# A minibinder on the strands of a Hymenobacter sulfurtransferase

A phenylalanine sits on one of the strands that form this site, offering its aromatic ring to a binder's helices. Around it lie aliphatic side chains, a tryptophan and several polar and acidic groups. The target is a rhodanese-related sulfurtransferase from Hymenobacter, possibly a single domain of it, and the binder has 72 residues.

Target sequence: MEILAWLQAWYVARCDGEWEFREGIKLLSVSNPGWSVEINVSDTPLEDARIPLTQFHQSATDWYGYFLEDALFVGSGDPAKLEIILQVFRSLIEDSLPVASSATGS

Starting binder: SRRLLARFIEQLKEMDDEDFREAAELLSEALENGGDEEEFDEIAKEYVEKNPALLVVQTAVQTLYRTEFLNQ

Predicted complex (target, then binder):
Amino acid sequence: MEILAWLQAWYVARCDGEWEFREGIKLLSVSNPGWSVEINVSDTPLEDARIPLTQFHQSATDWYGYFLEDALFVGSGDPAKLEIILQVFRSLIEDSLPVASSATGS
Amino acid sequence: SRRLLARFIEQLKEMDDEDFREAAELLSEALENGGDEEEFDEIAKEYVEKNPALLVVQTAVQTLYRTEFLNQ
Repeated sequence: MEILAWLQAWYVARCDGEWEFREGIKLLSVSNPGWSVEINVSDTPLEDARIPLTQFHQSATDWYGYFLEDALFVGSGDPAKLEIILQVFRSLIEDSLPVASSATGS
Repeated sequence: SRRLLARFIEQLKEMDDEDFREAAELLSEALENGGDEEEFDEIAKEYVEKNPALLVVQTAVQTLYRTEFLNQ
């Protein structure tokens, strides 16, 4: 599934009349230039997870970073890094699912 | 009430990149002196202009400040 379609499906699954009023997903282009991503992961398996600031920096035009704290996934990257940031988020969500990835056959 | 922002700032002090560490010292001082959102944003903005990779810091400051100080 392409990342945009995946993100839309994830967002639809989160909407319950309350979650989306807490600014569920924010995607902004910024003047540096670059992308700013904020995703509310409350009411998900990631709610209590923490990921320290993780940064990839090759040059002034080739960089991105992200962290997870207080039920908020935050990512930033250069203009070409939006998809990579969203793929990181998808991987975190998919790796957190209890049915397939946690051997929960019990 | 300032636990999340303070914790984030402490992480920056451990980064290999000097710009992250320098920004952390200024942000830490602003936090201790009761700085407002504009002061945090101006500090982060200055460092983003030097090093765009600090954009995540600017986003974090704005987001965690609102969570801890504006109660929404």

All structures and binding outcomes here are computational estimates, and none has been measured.

The ring belongs to target Phe67. In the starting model, binder Phe8 from helix 1 and Val56 and Ala60 from helix 4 rest against it. Helix 4 also reaches target Trp63 and Glu38, while helix 1 meets the acidic pair Glu69 and Asp70. Every mutation below is in the binder, and each variant is built from and compared with the reference, the best design up to that point.

## The rim of the site

Introduced together, p.Met15Gln and p.Thr67Arg are predicted to be a large improvement for binding. Binder Met15, in a loop, lies against target Leu53 and Gln55, and glutamine retains only the Leu53 contact. On helix 4, Thr67 hardly reaches target Asp70, whereas arginine forms a salt bridge with it, hydrogen-bonds to its backbone and rests on Leu72. Binder Arg2 also pairs with Asp70, and binder Arg66 is no longer close to the like charge of target Lys26. A long cation beside an acidic loop is the likelier source of the gain, though neither mutation is tested alone. This variant becomes the reference.

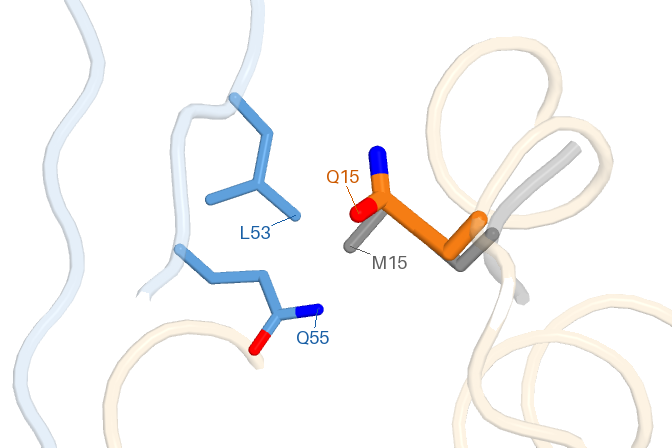
Close-up of p.Met15Gln beside target Leu53 and Gln55, with the old side chain gray, the new one orange and target residues blue. The close-ups each come from a single predicted structure, whose polar contacts are dashed; the text counts only contacts that most of the models share.

## The aromatic surface and the acidic pair

The variant with p.Phe8Tyr and p.Leu55Phe is expected to bind much more weakly than the reference. Binder Phe8 sits on target Leu53 and Phe67, and binder Leu55 on Val30, Trp63 and Ser76. The variant has no reliable docked model, so its contacts are unknown. A hydroxyl in a nonpolar pocket or a rigid ring in place of leucine could each disturb the fit.

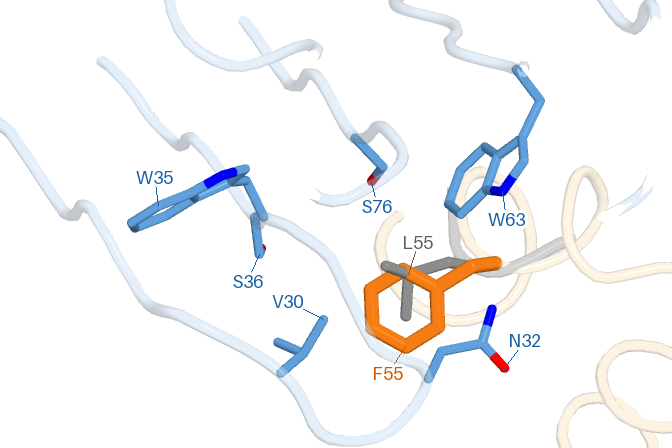
Close-up of p.Leu55Phe with target Val30, Asn32, Trp35, Ser36, Trp63 and Ser76.

The p.Leu4Asn variant shows much poorer predicted binding. Binder Leu4, on helix 1, lies against target Glu69 and Asp70. Asparagine keeps both contacts and adds a hydrogen bond to Asp70, and binder Leu64 now touches Glu69, but the Arg2 salt bridge disappears. An exposed hydrogen bond competes with water and may be worth little, and asparagine supports a helix less well than leucine.

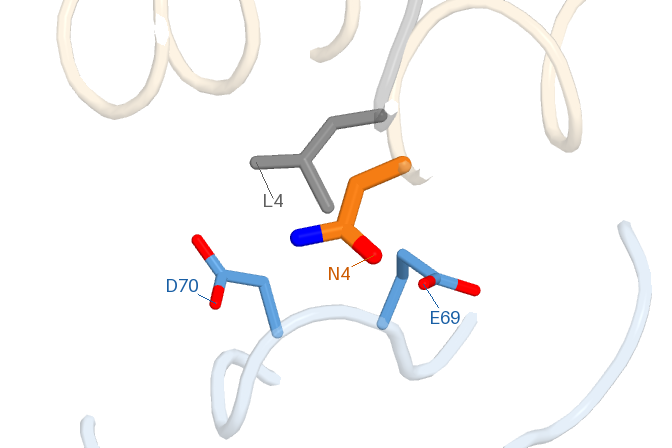
Close-up of p.Leu4Asn with target Glu69 and Asp70.

Combining p.Val56Met and p.Leu64Val yields a binder predicted to grip the target far less firmly. In the reference, binder Val56 fits among target Leu53, Phe67 and Ser76, and Leu64 also touches Phe67. No dependable pose emerges for the variant. Methionine may be too long for its space, or valine too short to reach the ring, but the pair does not separate these possibilities.

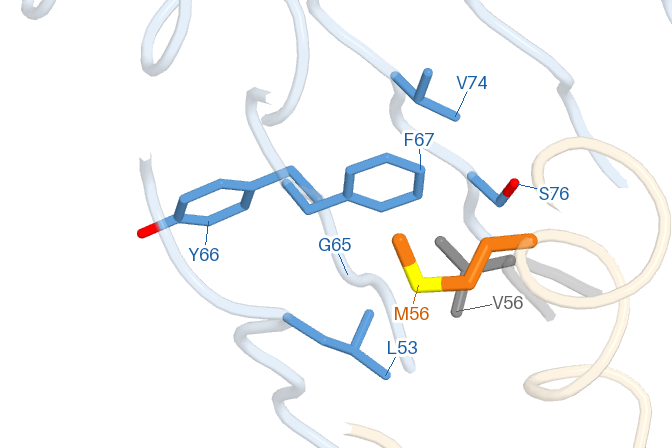
Close-up of p.Val56Met with target Leu53, Gly65, Tyr66, Phe67, Val74 and Ser76.

Set against the reference, p.Arg7Tyr underperforms in predicted binding. Binder Arg7, on helix 1, forms a salt bridge with target Glu69 while lying against the similarly charged Arg50. Tyrosine touches both residues but carries no charge. The salt bridge apparently matters more than relief from the repulsion.

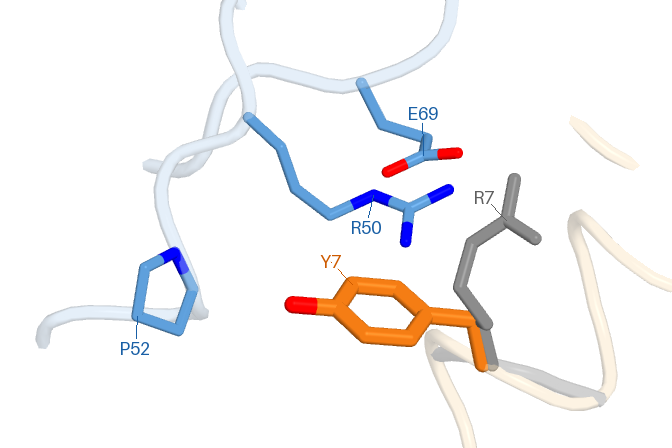
Close-up of p.Arg7Tyr with target Arg50, Pro52 and Glu69.

The mutation modeled next is p.Leu4Pro, and it appears to impair binding. Proline still contacts target Glu69 and Asp70, but binder Arg2 again loses its salt bridge. With a compact ring and no backbone NH, proline may alter how the start of helix 1 meets the acidic pair.

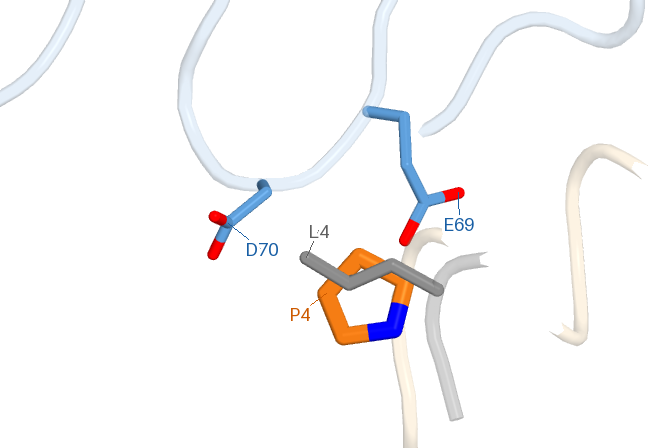
Close-up of p.Leu4Pro with target Glu69 and Asp70.

## Around target Leu53, Gln55 and Ser36

Introduced into the reference, p.Phe20Lys and p.Arg67Asn are a large predicted setback for binding. Binder Phe20, on helix 2, covers target Leu53 and Gln55, while Arg67 engages Asp70 and Leu72. The variant cannot be placed on the target with confidence. Putting a charge on a nonpolar patch and removing one from a salt bridge could both contribute.

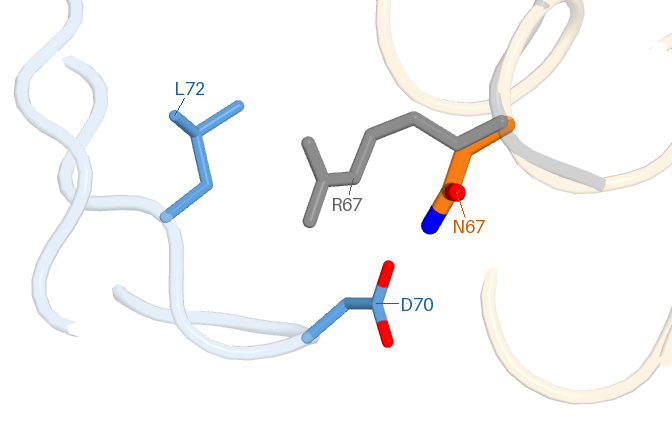
Close-up of p.Arg67Asn with target Asp70 and Leu72, the variant laid onto the reference's pose.

The p.Phe20Gln variant is expected to show far weaker binding than the reference. Glutamine hydrogen-bonds to target Gln55 but gives up the ring's packing there and on Leu53. Binder Gln15 also leaves Leu53, the Arg2 salt bridge goes, and binder Thr59 moves its hydrogen bond from target Ser36 to Ser76. This single mutation suggests that the ring provides nonpolar cover that a polar bond cannot replace.

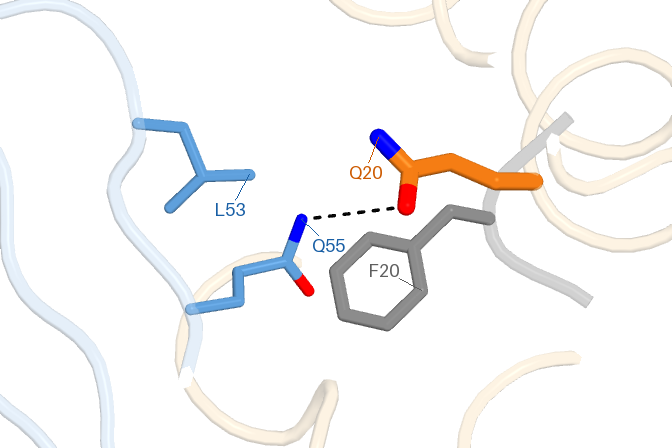
Close-up of p.Phe20Gln with target Leu53 and Gln55.

The variant carrying p.Gln15Tyr and p.Thr59Val shows much poorer modeled binding. Tyrosine extends the loop's contact from target Leu53 to Gln55. Valine, on helix 4, preserves threonine's packing on target Glu38 and Val74 but has no hydroxyl to bond with Ser36. Elsewhere, the backbone of binder Ala53 bonds to target Gln55, and binder Leu55 touches Gly34. The added contacts do not help overall, and either the missing hydroxyl or the bulky tyrosine could be responsible.

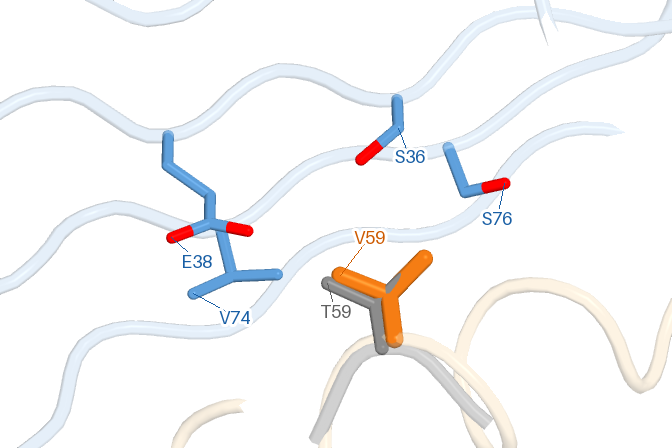
Close-up of p.Thr59Val with target Ser36, Glu38, Val74 and Ser76.

## The start of helix 4 and the strands beneath it

Together, p.Arg2Lys and p.Pro52Lys yield a binder predicted to hold the target less firmly. Lys2 only grazes target Asp70, where arginine makes a salt bridge. Lys52 keeps proline's contact with target Trp63 and also reaches Asn32, bonding to its backbone. The lost ion pair may explain the decline, as may the loss of a rigid proline at the start of helix 4.

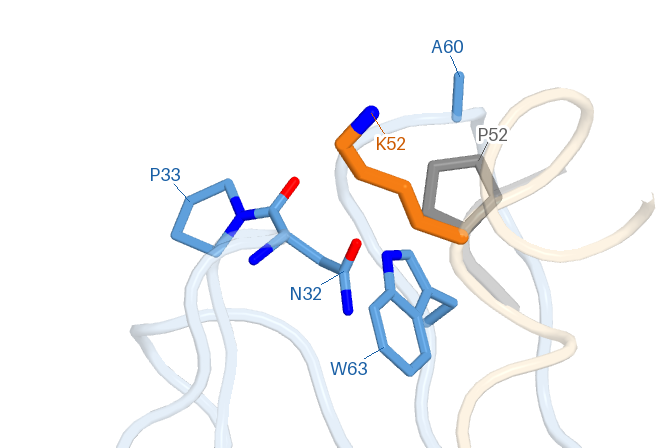
Close-up of p.Pro52Lys with target Asn32, Pro33, Ala60 and Trp63.

The pair p.Asn51Ser and p.Pro52Phe falls far short of the reference in predicted binding. Binder Asn51, in a loop, just brushes target His57, and serine makes no consistent contact. Phe52 lies on target Ser59 and Ala60 instead of Trp63, and the binder shifts. Binder Arg7 leaves target Arg50 and pairs with Asp70, which Arg2 releases, while Gln11 replaces Gln15 in packing on Leu53. The rearrangement suggests that this corner helps position the whole binder, although the two mutations cannot be judged separately.

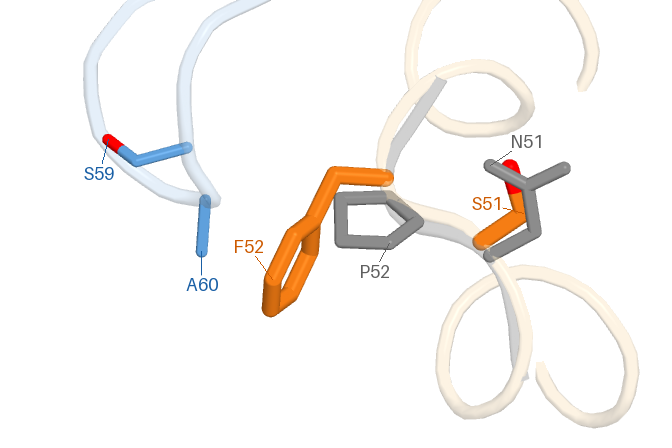
Close-up of p.Pro52Phe and p.Asn51Ser with target Ser59 and Ala60, the old binder laid onto the new pose.

With p.Val56Ile modeled, binding appears to be enhanced. Isoleucine keeps valine's contacts with target Leu53, Phe67 and Ser76 and extends to Val74 and Gly75. Binder Thr59 loses its contact with Val74, and Thr63 its contact with Leu72. One extra carbon on the same branched framework probably fills the space over the strands more completely. The earlier result with methionine, although confounded by a second mutation, hints that shape matters as well as size. This variant becomes the reference.

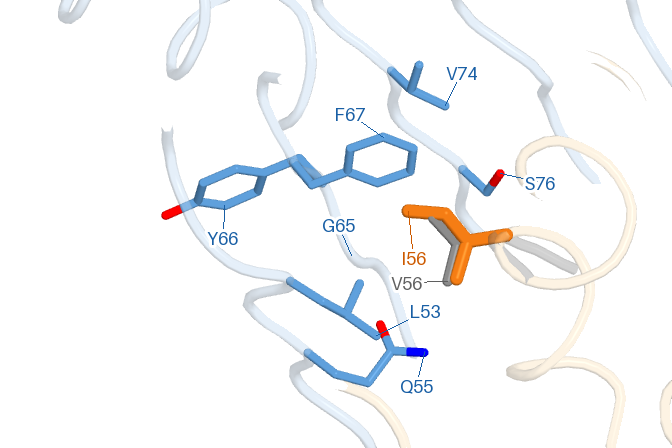
Close-up of p.Val56Ile with target Leu53, Gln55, Gly65, Tyr66, Phe67, Val74 and Ser76.

## Helix 1 and the approach to helix 2

Introduced together, p.Gln11Ser and p.Asn51Leu are a predicted setback for binding. Binder Gln11 rests on target Pro52 and hydrogen-bonds to the backbone of Leu53. The shorter serine keeps only the Pro52 contact. Leu51 settles against target His57, and binder Gln15 gains a hydrogen bond to Gln55. These gains may fail to offset the lost backbone bond, but leucine could carry a cost of its own.

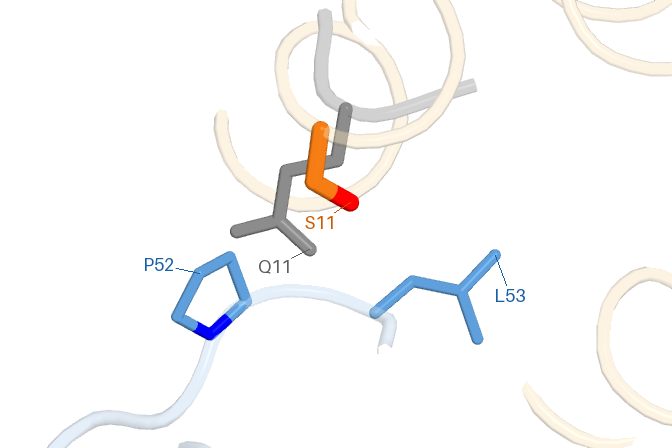
Close-up of p.Gln11Ser with target Pro52 and Leu53.

The variant with p.Leu4Pro and p.Glu10Gln is expected to bind more weakly than the reference. Proline again touches target Glu69 and Asp70, and neither side chain at binder position 10 has a lasting target contact. Binder Thr59 and Thr63 regain Val74 and Leu72, so the contacts do not explain the decline. Proline is the likelier cause, since it also lowers predicted binding alone.

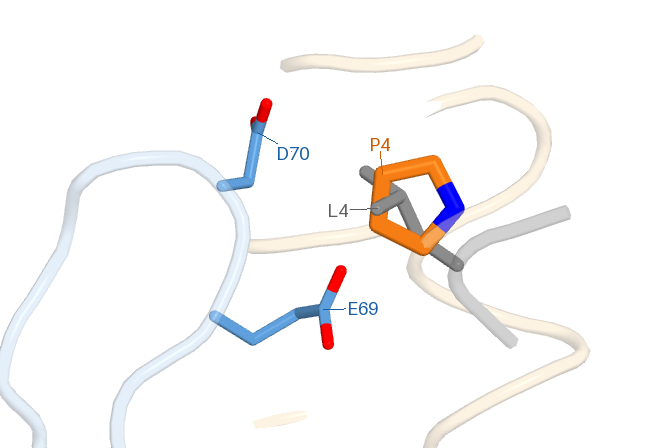
Close-up of p.Leu4Pro with target Glu69 and Asp70.

The variant carrying p.Gln15Ala and p.Phe20Pro shows much poorer predicted binding. Binder Gln15 and Phe20 both cover target Leu53, with the ring also on Gln55, and neither replacement stays in touch with the target. Binder Thr59 regains Val74, but the Leu53 patch loses much of its cover. Proline may also distort helix 2.

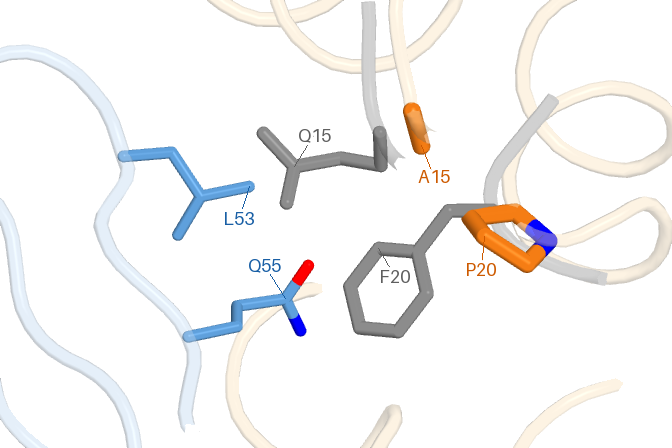
Close-up of p.Phe20Pro and p.Gln15Ala with target Leu53 and Gln55.

## Along helix 4 and at the edges

Combining p.Leu55Met and p.Thr63Ile yields a binder predicted to grip the target more firmly. Met55 retains leucine's contacts with target Val30 and Trp63 and exchanges Ser76 for Asn32. Ile63 gives up threonine's hydrogen bond to target Glu38 and lies against Glu38, Leu72 and Val74. Binder Gln15 gains a bond to Gln55, while binder Pro52 loses a backbone bond to Asn32 and Thr59 leaves Glu38. Broader nonpolar coverage plausibly outweighs the lost bonds, though the credit cannot be divided between the mutations. Both pass into the new reference.

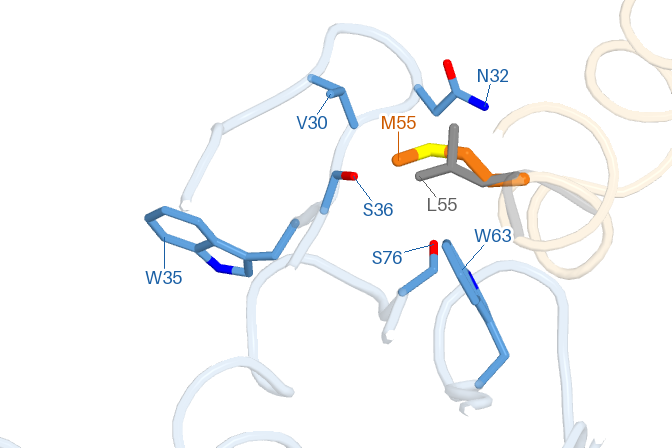
Close-up of p.Leu55Met with target Val30, Asn32, Trp35, Ser36, Trp63 and Ser76.

Compared with that reference, p.Leu4Pro with p.Asn51Leu underperforms in predicted binding. Pro4 keeps leucine's contacts with target Glu69 and Asp70, and Leu51 lies more fully on His57 than asparagine does. Binder Met55 and the Ile56 backbone engage target Ser76, and Leu64 touches Glu69, but Gln11 loses its bond to the Leu53 backbone. That loss fits the idea that proline unsettles helix 1, though Leu51 may contribute.

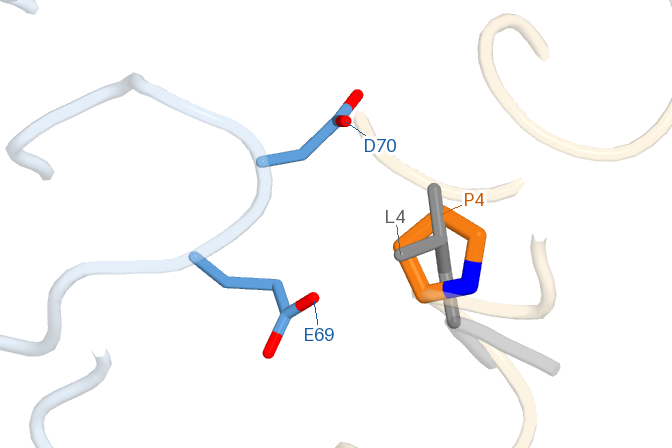
Close-up of p.Leu4Pro with target Glu69 and Asp70.

## What the target wants from a binder

The best design carries p.Met15Gln, p.Leu55Met, p.Val56Ile, p.Thr63Ile and p.Thr67Arg. Its interface is modeled with confidence, and its predicted binding is far better than that of the starting binder.

Final binder: SRRLLARFIEQLKEQDDEDFREAAELLSEALENGGDEEEFDEIAKEYVEKNPALMIVQTAVQILYRREFLNQ

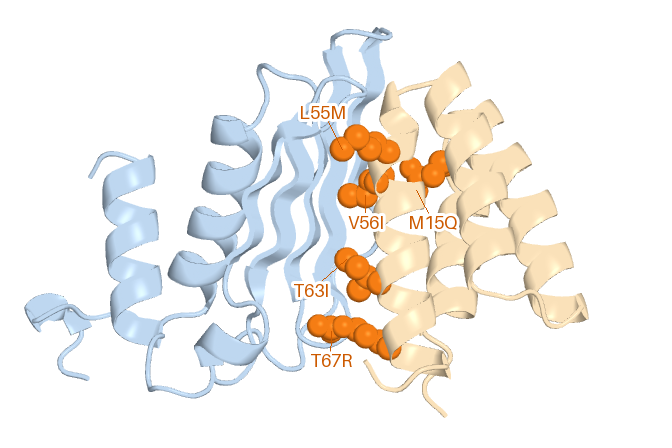
The whole final complex, with the target pale blue, the binder pale orange and side chains that differ from the start shown as orange spheres.

The predictions favor a well-fitted nonpolar center. Binder Phe8, Ile56 and Ala60 surround target Phe67, and Phe20 covers Leu53 and Gln55. Single mutations most clearly support isoleucine at 56 and the ring at 20. Met55 near target Trp63 and Ile63 over Leu72 and Val74 are favored as a pair.

At the rim, the predictions favor arginines at binder positions 2, 7 and 67 facing target Glu69 and Asp70, with leucine at 4. Gln11 reaches the Leu53 backbone and Gln15 bonds to Gln55, though the evidence for these, and for Arg2 and Arg67, comes from paired mutations.

The predictions disfavor asparagine or proline at 4, tyrosine at 7 and giving up the ring at 20. More tentatively, they argue for keeping Pro52 and Thr59 and against a rigid ring at 55. Throughout, a new hydrogen bond at the edge appears to be a poor trade for well-fitted nonpolar packing.